# Side-chain variants of a minibinder against a DUF385 domain-containing protein

The starting design was a helical minibinder of 94 residues that sat against its target, a DUF385 domain-containing protein, mainly through helix 5. All structures and effects on binding described here were computed, and none was measured.

Target sequence: MSLTDRESSISNPSQRGSSLKHSKHQFLYLTTEGWKTKTPHRIEIWYIRHQERFYLISQYRDEGHWVQNIKNHPRVTFEVDSDKYVGLGRVVDADDEPELAKKITELMEAKYQWSDGLIIELRPEPGTEQK

Starting design: QNMTFEELMDKIVNELVDFFGENGVDLSKAAATGDLFVILKEIAKQKDGLAIFDEFEKKAHEKYKERPQIVMQMLAMMKKEIKKYKKEYEAANQ

Computed backbone of the complex, before any changes:
Amino acid sequence: MSLTDRESSISNPSQRGSSLKHSKHQFLYLTTEGWKTKTPHRIEIWYIRHQERFYLISQYRDEGHWVQNIKNHPRVTFEVDSDKYVGLGRVVDADDEPELAKKITELMEAKYQWSDGLIIELRPEPGTEQK
Amino acid sequence: QNMTFEELMDKIVNELVDFFGENGVDLSKAAATGDLFVILKEIAKQKDGLAIFDEFEKKAHEKYKERPQIVMQMLAMMKKEIKKYKKEYEAANQ
Repeated sequence: MSLTDRESSISNPSQRGSSLKHSKHQFLYLTTEGWKTKTPHRIEIWYIRHQERFYLISQYRDEGHWVQNIKNHPRVTFEVDSDKYVGLGRVVDADDEPELAKKITELMEAKYQWSDGLIIELRPEPGTEQK
Repeated sequence: QNMTFEELMDKIVNELVDFFGENGVDLSKAAATGDLFVILKEIAKQKDGLAIFDEFEKKAHEKYKERPQIVMQMLAMMKKEIKKYKKEYEAANQ
């Protein structure tokens, strides 16, 4: 027993795998149209799902390029796991929809322990969801 | 093509622990728990913890500039938690 378990613990996949299984987070991949360039702009971002819609947080609020792209061209595509969607993005105004904003904040905090920013809703168009 | 969330988080957390060690803060006991928030609580107890974290953040943004949204969100979550725990510990020690 020349190698101690302590020295090889980082190389032990099952111990790292247990930690990863406990924290099951997935990415959403959003493609927006660049409002100046007219070219696709793809980002990888945290999300939550609520009532068949998807919600994102922009830390830079309105100043993020992807948020400005959505404001200029709301029709987006996005994928979660193996599911691909076409849909409409919009900014959720917490003053106009305080109960929705509260719920999304709660879901983001529960999943990621973070919710600071502007809420963006992605609504799939009917009949474009592929599973 | 891209690392999973768990793979990227684990890589960044390992680099964070190493960076704090280079700055004289031994986080190995906290890291051994496998719980990110134990690590962040320990950082929050350090007088210079936020300053060291800010330097790590600068390096991480440059290193991971090809995936800026995800890295930005991960680091923002960590800093928010460090600040929260720091306020809690300062209040408890007054």

Along helix 5, binder I70, Q73, M74, A76 and M77 covered a largely aromatic surface around target F27, W46 and W114. Binder F5 joined them from helix 1. Salt bridges flanked this patch, linking binder R67 to target E44 and binder K80 to target E109. Each step mutated the incumbent, the best design up to that point, and was compared with it.

## 1. I70N and M77I

Together, I70N and M77I in helix 5 gave a poorer predicted binder. I70 had rested on target F27, E44, I45 and W46, and M77 on target W46, Q113 and W114. The variant could not be placed reliably. A polar asparagine and a shorter, branched isoleucine may both cover aromatic rings less well, but their effects were not separated.

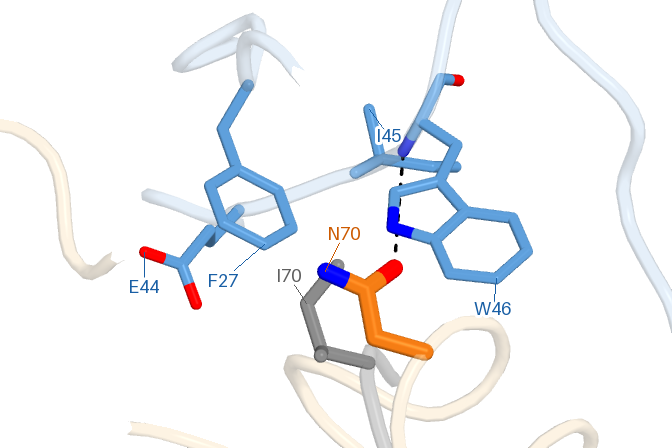
I70N beside target F27, E44, I45 and W46, with the old side chain gray, the new one orange and target residues blue. The close-ups each come from a single predicted structure, whose polar contacts are dashed; the text counts only contacts that most of the models share.

## 2. F5Y

With F5Y in helix 1, the modelled interaction got stronger, and the variant became the incumbent. Tyrosine lay against target H25, F27 and W46, as phenylalanine had. The pose shifted, bringing binder Q69 into a hydrogen bond with target W66 and binder M74 onto target F27. The hydroxyl may have favored this seating while the ring preserved the aromatic packing.

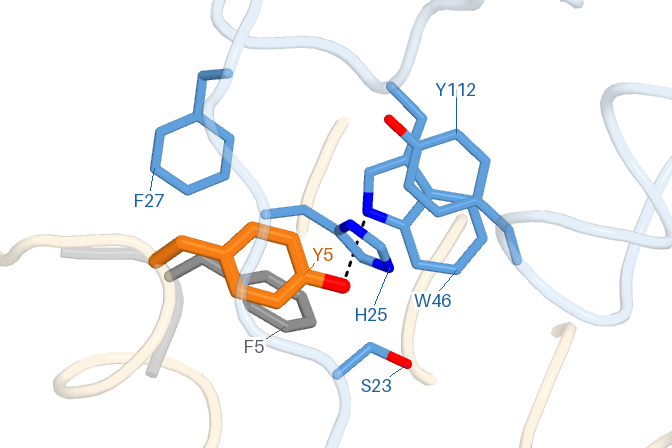
F5Y among target S23, H25, F27, W46 and Y112.

## 3. Q73W and E81S

The helix 5 pair Q73W and E81S underperformed greatly in silico and was dropped. Q73 had hydrogen-bonded to the backbone of target W46 and I57 while touching target W46 and W114, whereas E81 had only grazed target Q113. No dependable pose emerged. Bulky tryptophan cannot reproduce an amide's paired donor and acceptor, making Q73W the likelier, though unproven, cause.

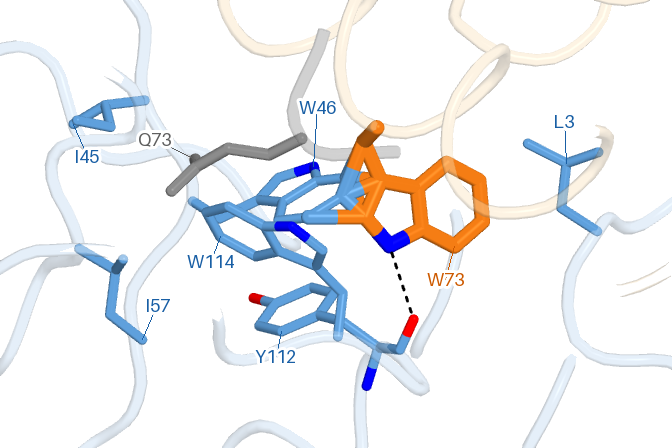
Q73W with target residues including W46, I57 and W114.

## 4. Y5F and R67Y

Combining Y5F with the loop mutation R67Y made the modelled interaction much weaker. Y5 had contacted target H25, F27 and W46, and R67 had paired with target E44; the variant's placement was uncertain. Y5F undid step 2, and losing the positive charge opposite the glutamate probably added to the cost.

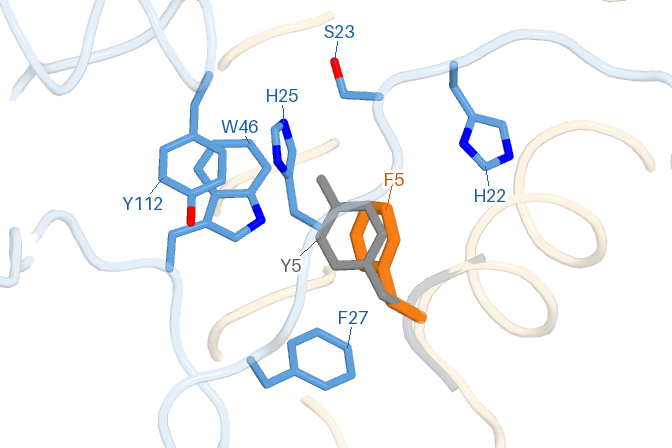
Y5F near target H25, F27 and W46, with the variant laid onto the earlier pose.

## 5. D10S and D35S

Two serine substitutions, D10S in helix 1 and D35S in a loop, yielded a poorer predicted binder. Position 10 had no consistent target contact before or after, and position 35 exchanged a marginal contact with target K21 for others with G17 and S19. The pose moved and binder M74 left target F27, but the local contacts did not explain the decline.

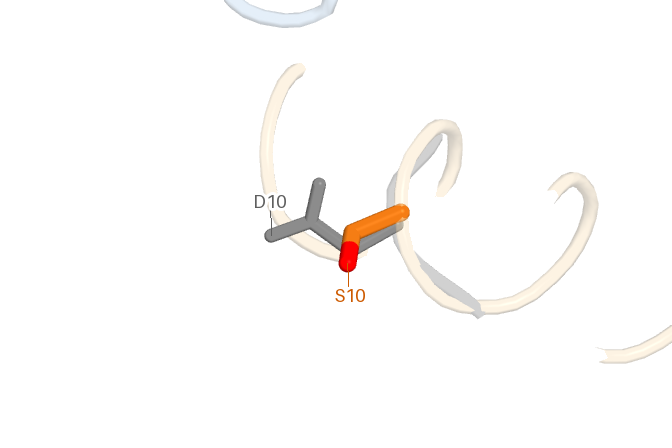
D10S with the old binder laid onto the new pose and no target residue close enough to draw.

## 6. E6D and M72G

E6D in helix 1 and M72G in helix 5 produced a far better predicted binder, and both were carried forward. E6 had simply leaned on target K24. D6 lay against target H22 and hydrogen-bonded to the backbone of target S23 and K24 and to the S23 side chain, suggesting that the shorter carboxylate suited this loop. M72 had rested on target Y60, whereas G72 only brushed target Q59.

Elsewhere, binder L8 reached target F27 and binder D10 reached target L20. Binder Q69 lost its packing against target I45 and its hydrogen bond to W66, and binder M74 left target F27. The new hydrogen bonds offered a plausible explanation for the gain, but neither mutation was tested alone.

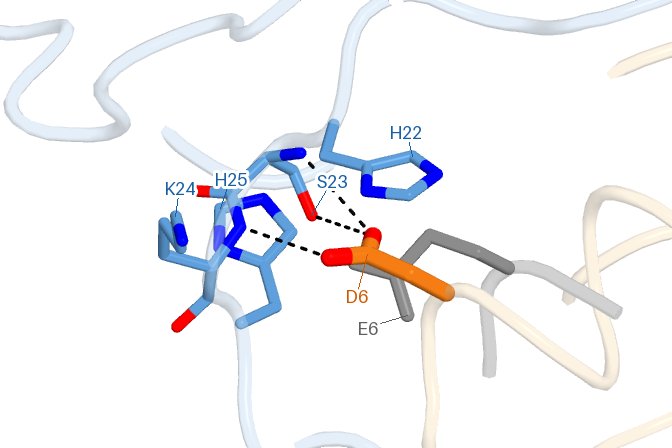
E6D beside target H22, S23, K24 and H25.

## 7. T4L

T4L, in the loop preceding helix 1, underperformed the new incumbent in silico. Threonine had skimmed target F27, and leucine found no lasting partner. In the shifted pose, binder Y5 lost the packing and hydrogen bond it by then made with target W46, and binder G34 lost a backbone hydrogen bond to target K21. New contacts from binder Q73 to target Q59 and binder M74 to target F27 apparently did not compensate.

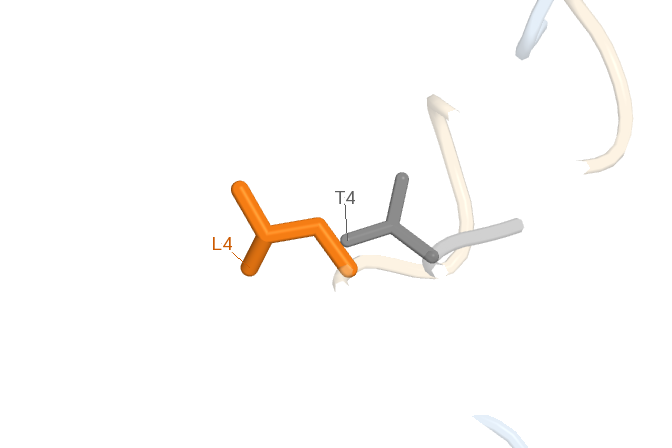
T4L, with no target residue near enough to show.

## 8. D10I and D35K

The modelled interaction weakened sharply with D10I and D35K. I10 did not keep the aspartate's contact with target L20, and position 35 went from grazing that residue to grazing target E7. As the binder shifted, its V13 left target L20, its L8 left target F27, and its Y5 lost the hydrogen bond to target W46, although binder N2 gained one to target E44. As in step 5, removing negative charge may have mattered near this basic stretch of the target.

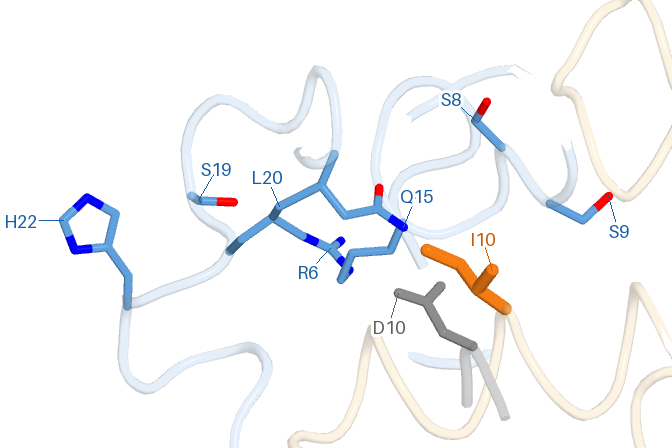
D10I with target residues including R6, S19, L20 and H22.

## 9. M9F

M9F in helix 1 left predicted binding about the same and was not retained at this step. Methionine had lightly touched target L20, and phenylalanine added only a glancing contact with target W46. The pose shifted, separating binder Y5, L8 and D10 from target H25, F27 and L20, respectively, at no evident net cost.

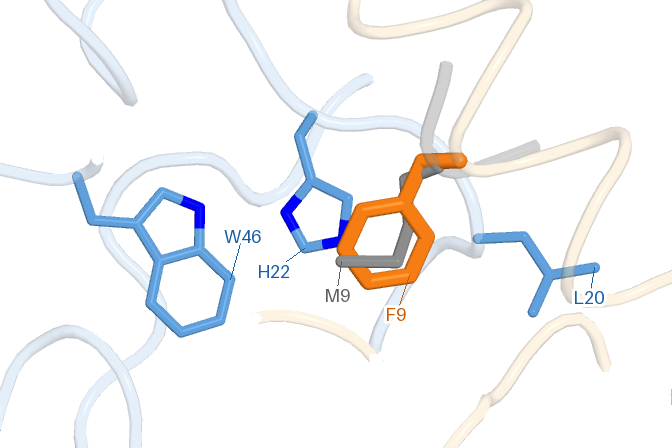
M9F near target L20, H22 and W46.

## 10. D18E and Y89L

A variant with D18E in helix 1 and Y89L in helix 5 performed on a par with the incumbent in silico and did not replace it. Neither position engaged the target steadily before or after, which probably explained the tolerance. Binder D10 again lost contact with target L20.

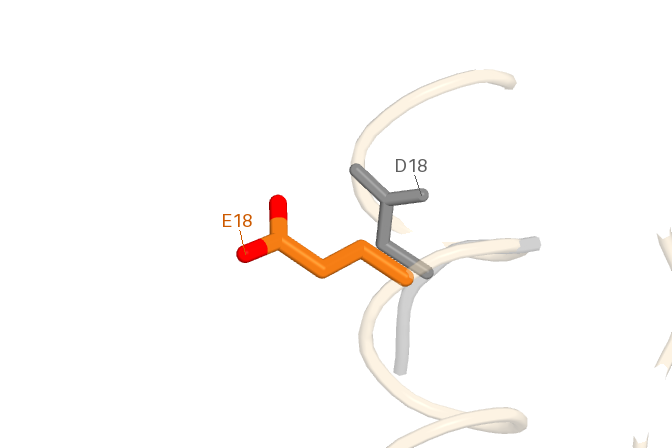
D18E, with no target residue within drawing range.

## 11. D6I and I70W

Introducing D6I with I70W gave a far poorer predicted binder, with no trustworthy pose. Isoleucine could not supply the side-chain hydrogen bonds that D6 had made to target S23 and K24. I70 had fitted against target F27, E44, I45 and W46, with a hydrogen bond between its backbone and that of E44, and tryptophan may have been too large there. Either mutation, or both, could have been responsible.

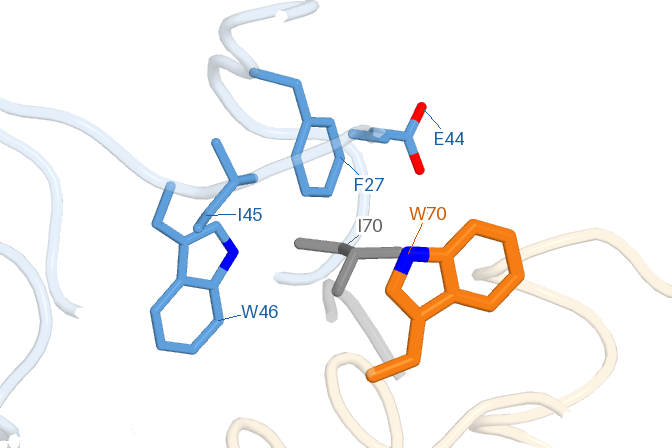
I70W beside target F27, E44, I45 and W46.

## 12. Q69K and A76I

Q69K and A76I, both in helix 5, underperformed by a wide margin in silico. Q69 had lain against target I43 and W66, and A76 against target W114. The variant adopted a different pose, in which K69 formed a salt bridge with target D93 and I76 just reached target K71. A charge beside nonpolar residues, or crowding at target W114, may have disfavored the original arrangement.

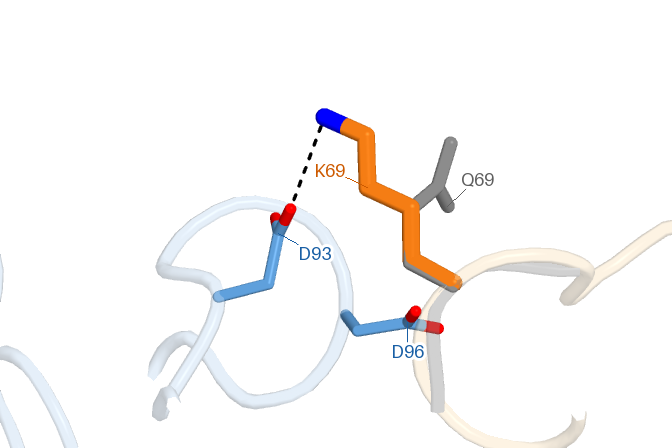
Q69K near target D93 and D96, with the old binder laid onto the new pose.

## 13. Y5Q

After Y5Q, the modelled interaction got weaker, so tyrosine stayed. Glutamine kept contact with target H25, F27 and W46, including the hydrogen bond to W46, but lost target Q26 and Y112. The pose shifted, binder M74 replaced L8 on target F27, and binder D10 left target L20. Read with step 2, this suggested that the site preferred a ring and a polar group together.

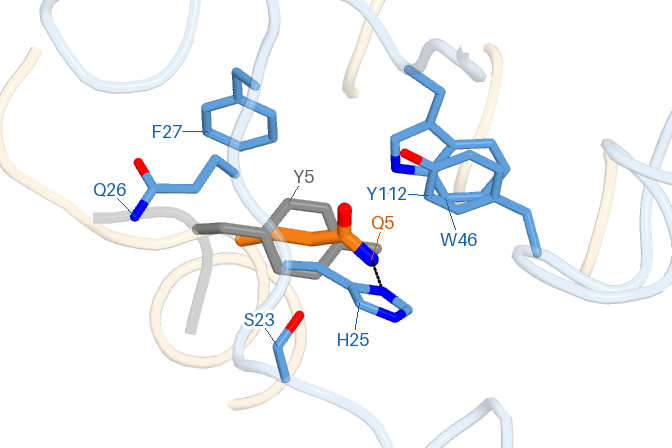
Y5Q among target S23, H25, Q26, F27, W46 and Y112.

## 14. M9F and Q69V

M9F combined with Q69V outperformed the incumbent in silico, and both mutations were kept. Where Q69 had contacted target I43 and W66, V69 nestled against target I43 and I45, a natural match for a small aliphatic side chain. F9 again only skirted target L20 and W46, and the losses of step 9 recurred. In the shifted pose, binder K80 gained packing against target W114 and a salt bridge with target D116. Since M9F alone had been neutral, the gain pointed to Q69V, at least in the presence of F9.

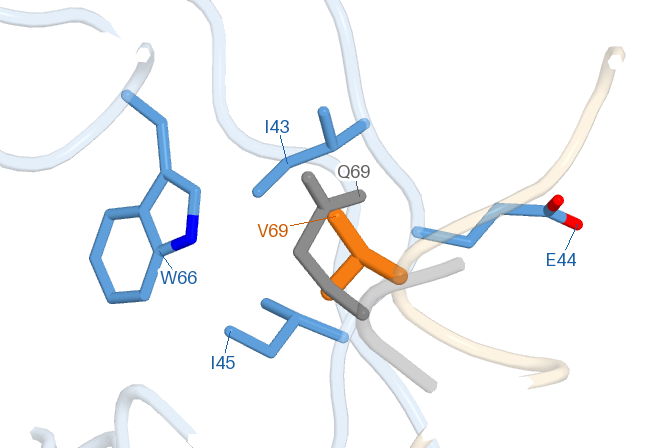
Q69V beside target I43, E44, I45 and W66.

## 15. G21Q

G21Q in helix 1 gave a comparable predicted binder, and the incumbent stood. Although the pose shifted, neither glycine nor glutamine held a target contact, consistent with a position outside the interface.

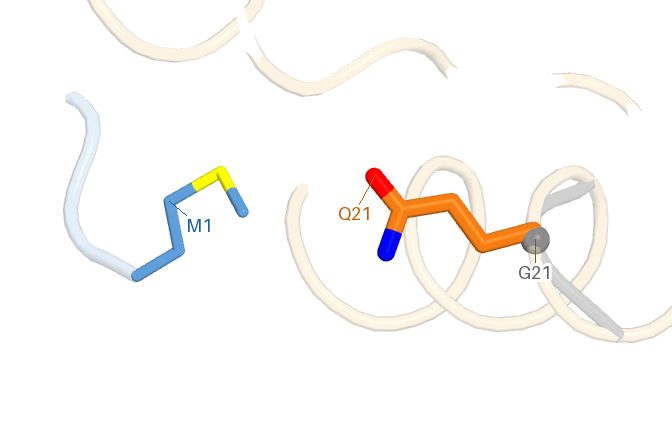
G21Q near target M1, with the old binder laid onto the new pose.

## 16. F37H

With F37H in helix 3, the modelled interaction was essentially unchanged, and the mutation was not adopted. The pose moved, but both rings made only marginal contact with target Q113, suggesting that little depended on which was present.

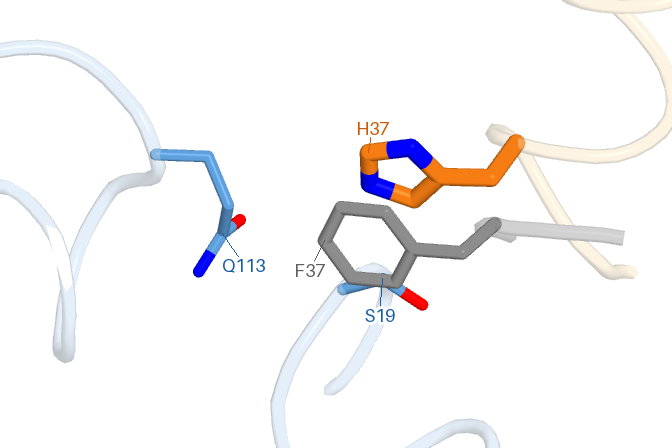
F37H near target S19 and Q113.

## The final design and the target's preferences

The best design was that of step 14, a far better predicted binder than the start, with a confidently modelled interface. It carried F5Y, E6D, M9F, Q69V and M72G.

Final design: QNMTYDELFDKIVNELVDFFGENGVDLSKAAATGDLFVILKEIAKQKDGLAIFDEFEKKAHEKYKERPVIVGQMLAMMKKEIKKYKKEYEAANQ

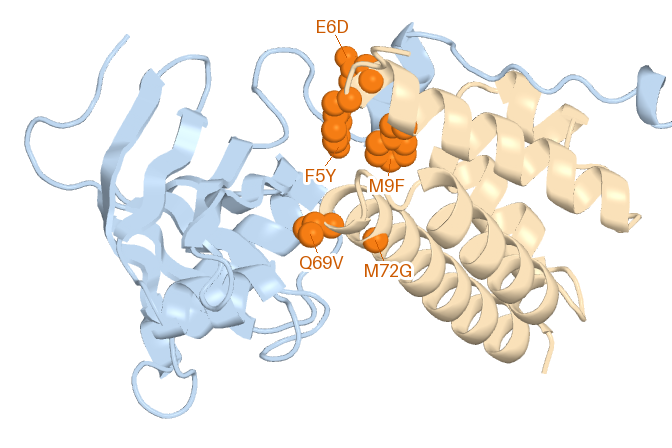
The final complex, with the target pale blue, the binder pale orange and side chains that differ from the start as orange spheres.

The predictions favored a nonpolar face on binder helix 5, with V69 and I70 against the target strand around I43 and I45, a small A76 on target W114, and M77 spanning target W46 and W114. Within that face, the amide of binder Q73 bonded to the target backbone. At its ends, positively charged binder R67 met target E44, and binder K80 met target E109 and D116. On helix 1, tyrosine was preferred at position 5 over phenylalanine or glutamine, and a short aspartate at position 6 was favored in combination with glycine at 72.

The predictions argued against leucine at binder position 4 and against replacing both D10 and D35. They also disfavored variants with added bulk at binder positions 70, 73 or 76, asparagine at 70, lysine at 69, isoleucine at 6 or 77, or loss of the charge at 67, although each of these was tested only alongside another mutation.